Point mutations in a minibinder designed against calpastatin

The starting design is a 72-residue minibinder that rests on its target, calpastatin, through helix 1, helix 3 and the loop leading into helix 3. All structures and outcomes described here come from prediction, and none has been measured.

Target sequence: MTETDAHDARRGDPYALERFVEAQAPVYADVLAELHRGRKSSHWMWFVFPQITGLGGSPMAIRYAIASLAEARAYLDHPVLGTRLRECCEILLGLDGRTAEEIFCYPDVLKLRSSLTLFARASRLGDSVFDTLLAKYYDGKPDPQTLALIE

Starting design: SPLTNEEILEAILDDVIEQFDKENPGIEKLTKKEKEEYKKAYKKSGKDKRPIDTNVVQKEFLKALKEAAASQ

Binder helix 1 runs past target residues H43 and W46, the L55–S58 loop, and the stretch from Y106 to K111. Binder D53 and the start of helix 3 meet the target's R39–H43 loop, and later turns of that helix reach Y106, P107 and D108. Each candidate carries one binder mutation and is compared with the reference, the best design up to that point.

1. T54E, at the start of helix 3, reduces predicted binding. In the reference, T54 pairs backbone to backbone with target S41, packs against S42 and hydrogen-bonds to the backbones of S42 and H43. The glutamate candidate cannot be placed with confidence. A long, charged side chain probably fits poorly where the two chains approach so closely.

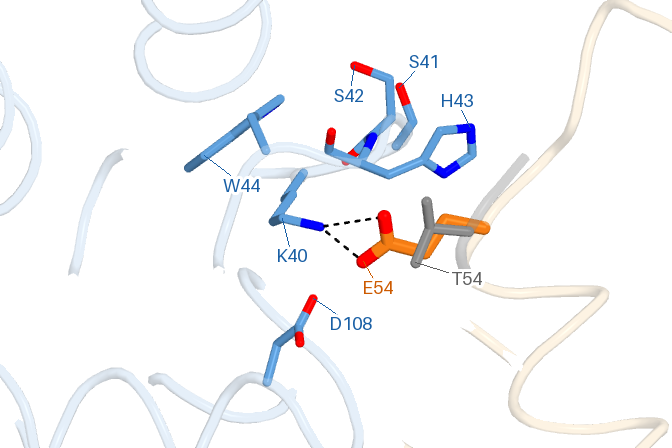
T54E beside target residues S41, S42 and H43, with the old side chain in gray, the new one in orange and the target in blue. In every panel, a dashed line is a polar contact in that particular model; a bond that most other predictions lack is treated as absent in the text.

2. With D15S in helix 1, computed binding goes down. D15 packs against and hydrogen-bonds to target W46 and forms a salt bridge with K111, although it also lies near the like-charged D108. Serine leaves the binding mode uncertain. It is shorter and uncharged, so losing the salt bridge plausibly outweighs any relief from repulsion.

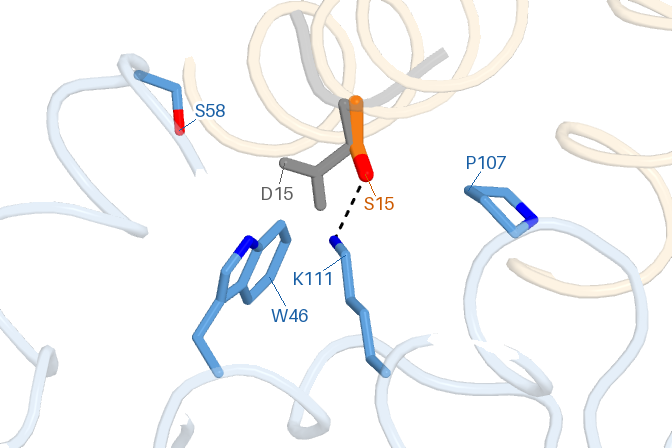
D15S with target residues W46 and K111.

3. I12Q, also in helix 1, leaves predicted binding about the same. Isoleucine lies against target W46, whereas glutamine turns to H43, touching it and adding a hydrogen bond. Elsewhere, hydrogen bonds from binder T54 to the H43 backbone and from binder Q58 to D108 disappear. Gains and losses may cancel, and I12 is kept.

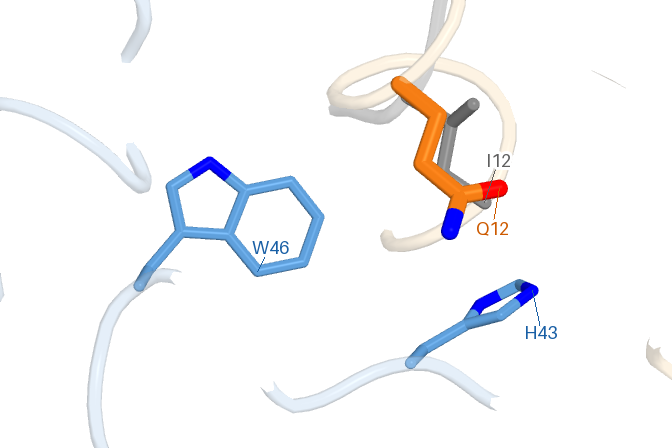
I12Q with target residues H43 and W46.

4. The helix 1 mutation E18I gives a poorer predicted binder. E18 lies on target G56 and hydrogen-bonds to the backbones of G57 and S58, and no reliable pose emerges once it is replaced. Isoleucine cannot make those side-chain bonds, and its branched shape may sit badly against this glycine-rich loop.

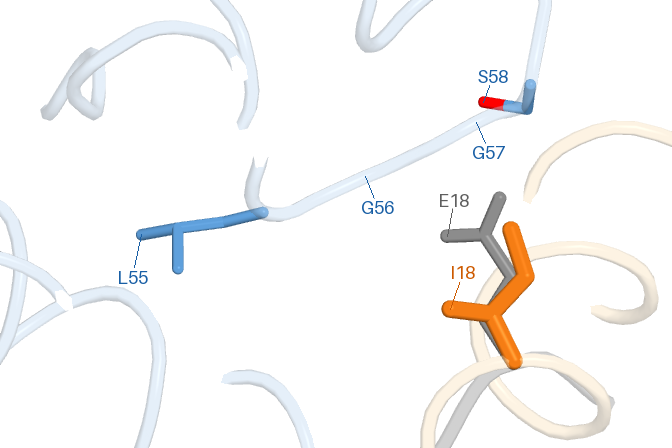
E18I beside target residues G56, G57 and S58.

5. Predicted affinity holds steady with I8P, early in helix 1. Proline touches target H43 as isoleucine does, though binder D15 loses its hydrogen bond to W46. Proline usually disrupts helices, but may be tolerated this near the helix's beginning. The reference retains I8.

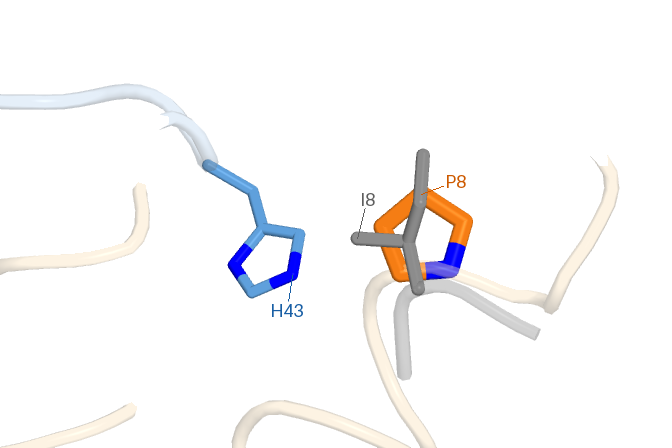
I8P with target residue H43.

6. For K22Y, late in helix 1, predicted affinity falls. K22 donates a hydrogen bond to the backbone of target L55, while the tyrosine candidate has no well-defined position on the target. A flexible chain ending in an amine likely reaches this backbone more easily than a rigid ring does.

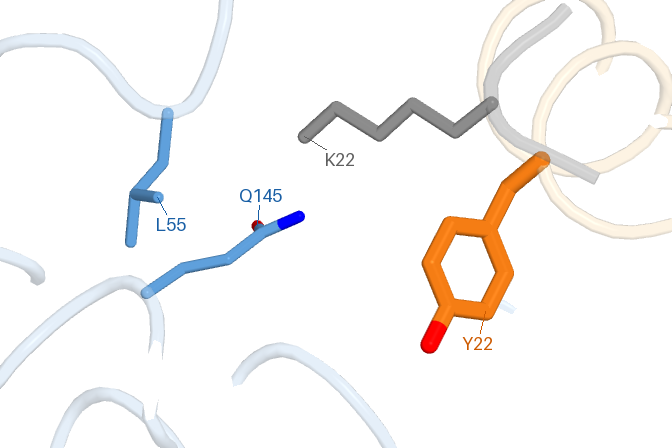
K22Y with target residues L55 and Q145.

7. E18F in helix 1 makes no clear difference to computed binding. Phenylalanine gives up glutamate's hydrogen bonds but spreads over target L55, G56 and G57, and binder K22 moves its hydrogen bond from the L55 backbone to Q145. Glycines leave the backbone exposed, so a flat ring may recover through packing what isoleucine could not. E18 stays.

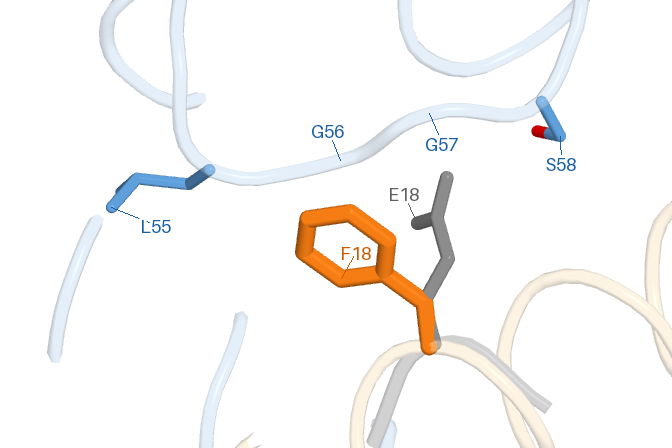
E18F beside target residues L55, G56, G57 and S58.

8. K47G, in the loop between helices 2 and 3, improves predicted binding. Neither residue makes a lasting contact with the target, so the interface offers no explanation. Glycine can adopt backbone angles that other residues disfavor, which might ease the loop leading to D53 and T54. This candidate becomes the reference.

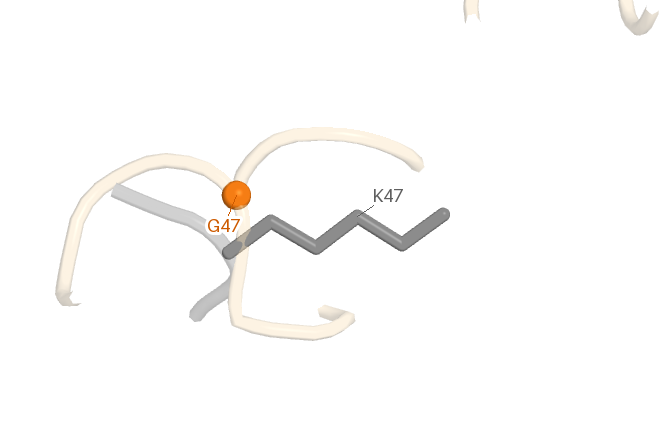
K47G, with no target residue near enough to be drawn.

9. Computed binding goes down with I8L in helix 1. Leucine keeps the contact with target H43 and adds one with W46, so the contacts do not account for the decline. Since proline was tolerated here, a larger footprint at this position is evidently no guarantee of benefit.

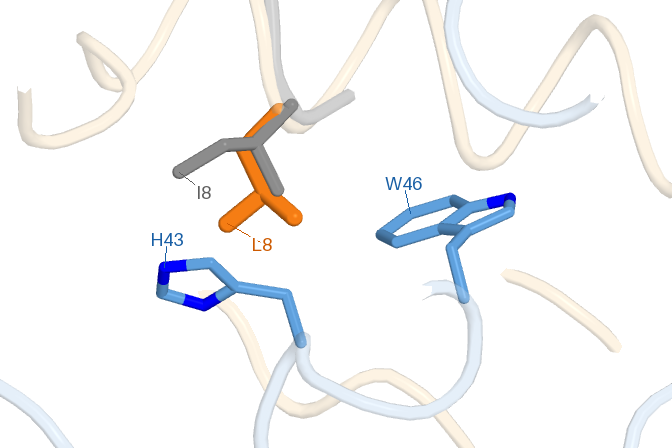
I8L with target residues H43 and W46.

10. Q19M, in helix 1, sharply reduces predicted binding. Q19 lies against target Y106, P107 and L110, and its backbone hydrogen-bonds to Y106. With methionine, the modelled complex is unreliable. The two side chains are similar in length, which suggests that the polar amide matters even among these largely nonpolar neighbors.

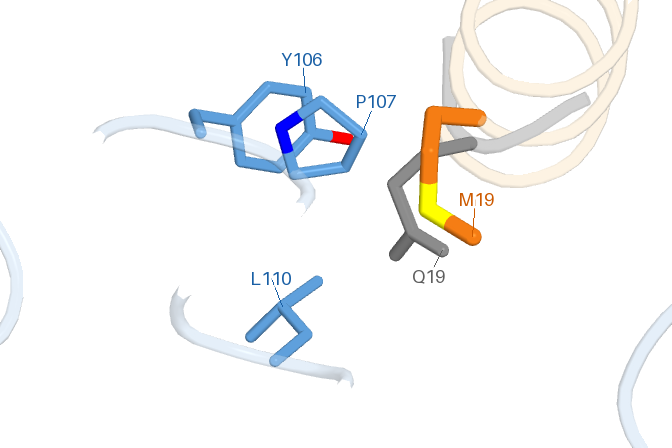
Q19M with target residues Y106, P107 and L110.

11. Predicted affinity falls steeply with I12G in helix 1. In the current reference I12 only grazes target W46, and glycine has similarly faint contact with H43 and W46. Binder D15 gains packing against K111, while binder Q58 loses its hydrogen bond to D108. These shifts seem small for such a drop. Because glutamine was tolerated, a likelier cause is that glycine destabilizes the helix.

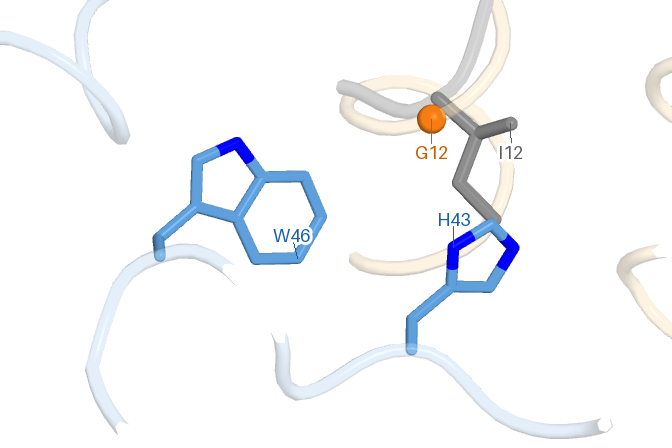
I12G with target residues H43 and W46.

12. L62R in helix 3 yields a much poorer predicted binder. Leucine rests against target Y106, and the arginine candidate settles into no dependable pose. Binder Q19 and E23 also meet this tyrosine, so a long, charged side chain may disturb a site that both helices share.

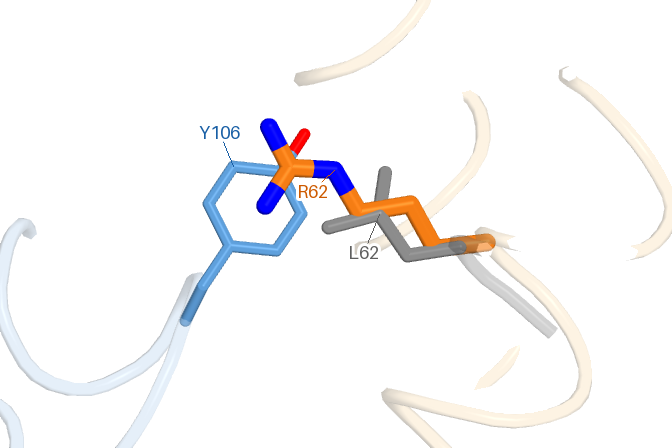
L62R with target residue Y106.

13. D15S in helix 1, now combined with K47G, strongly reduces predicted binding. As before, the aspartate it replaces bonds to target W46 and K111, and the serine version cannot be positioned reliably. A loss in both backgrounds supports the inference that these interactions help anchor the helix.

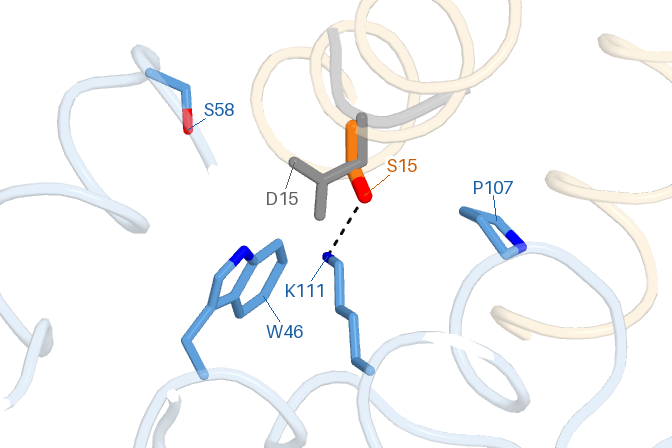
D15S with target residues W46 and K111.

14. With E37A in helix 2, computed binding goes up by a large margin. Neither glutamate nor alanine has a steady target contact, but the interface rearranges. Binder V16 now packs against target Y106, the backbone of binder F20 hydrogen-bonds to the same tyrosine, and binder Q58 shifts its packing from P107 to C105. Alanine favors helices and may act indirectly, by steadying the fold that presents these residues. This candidate becomes the reference.

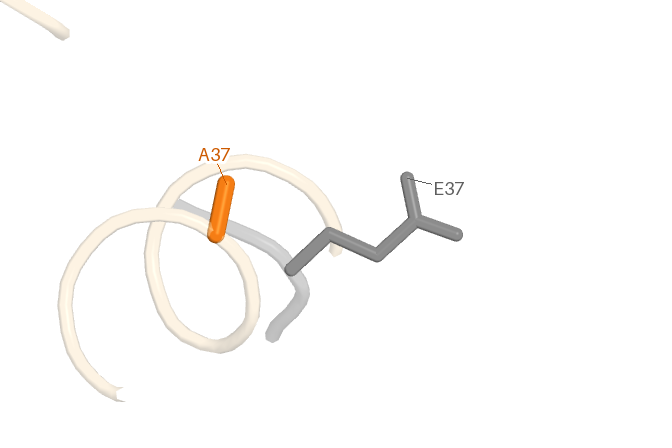
E37A, with the old binder laid onto the new pose and no target residue near enough to be drawn.

15. Predicted binding is essentially unchanged by D53E, in the loop before helix 3. Aspartate forms a salt bridge with target R39, whereas the longer glutamate only brushes S41. Binder N55 gains contact with S41 but loses its packing against R39 and its hydrogen bond to the K40 backbone. The salt bridge therefore seems dispensable, at least with a negative charge still present. D53 is retained.

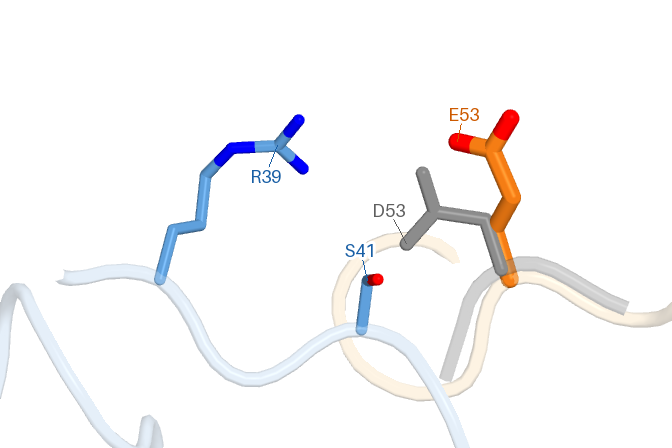
D53E with target residues R39 and S41.

16. The helix 1 mutation Q19I makes a far poorer predicted binder. Isoleucine touches target Y106, P107 and L110 just as glutamine does, and binder Q58 regains its contact with P107, so the contacts leave the loss unexplained. Together with Q19M, the result suggests that a hydrophobic side chain is a poor substitute for the amide here.

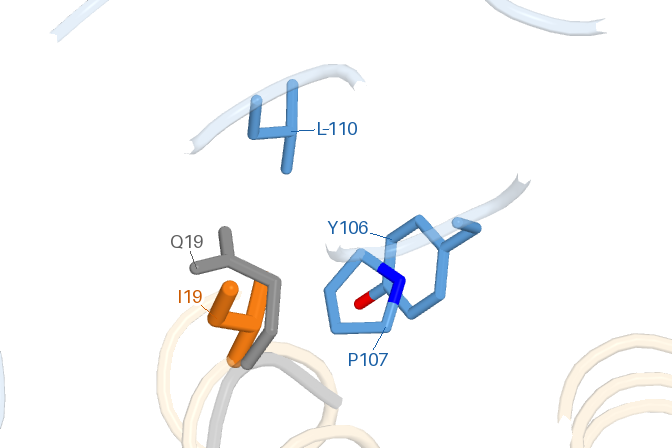
Q19I with target residues Y106, P107 and L110.

The best design is candidate 14, which carries K47G and E37A. It is a far better predicted binder than the starting design, and its interface is modelled with confidence.

Final design: SPLTNEEILEAILDDVIEQFDKENPGIEKLTKKEKEAYKKAYKKSGGDKRPIDTNVVQKEFLKALKEAAASQ

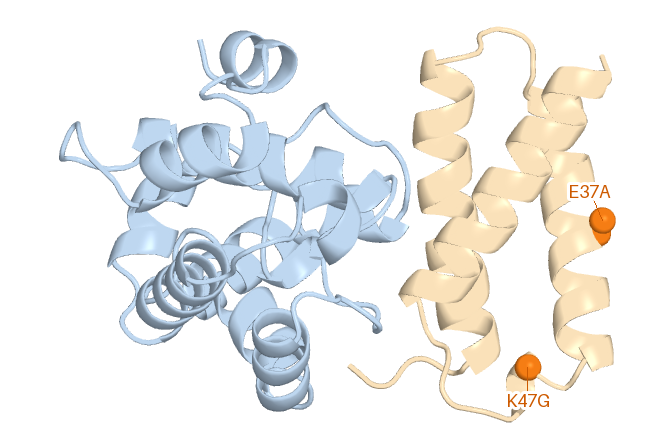
The final complex, with the target in pale blue, the binder in pale orange and the side chains that differ from the start as orange spheres.

Against this target, the predictions favor a binder that surrounds target Y106, using V16, Q19, the F20 backbone, E23 and L62. Position 19 does best with glutamine and position 62 with nonpolar leucine. Three polar residues also appear to carry the interface: the acidic D15 at target W46 and K111, the flexible amine of K22 at the L55 backbone, and the compact T54 against S41–H43. Position 18 accepts either a hydrogen-bonding glutamate or a flat aromatic ring on the glycine loop, while positions 8, 12 and 53 allow some variation.

The predictions disfavor hydrophobic replacements at 19, serine at 15, tyrosine at 22, long charged side chains at 54 and 62, isoleucine at 18, leucine at 8 and glycine at 12. No mutation of a contacting residue improves computed binding. Both gains come from small residues away from the target, so the predictions favor preserving the contact face and refining the fold behind it.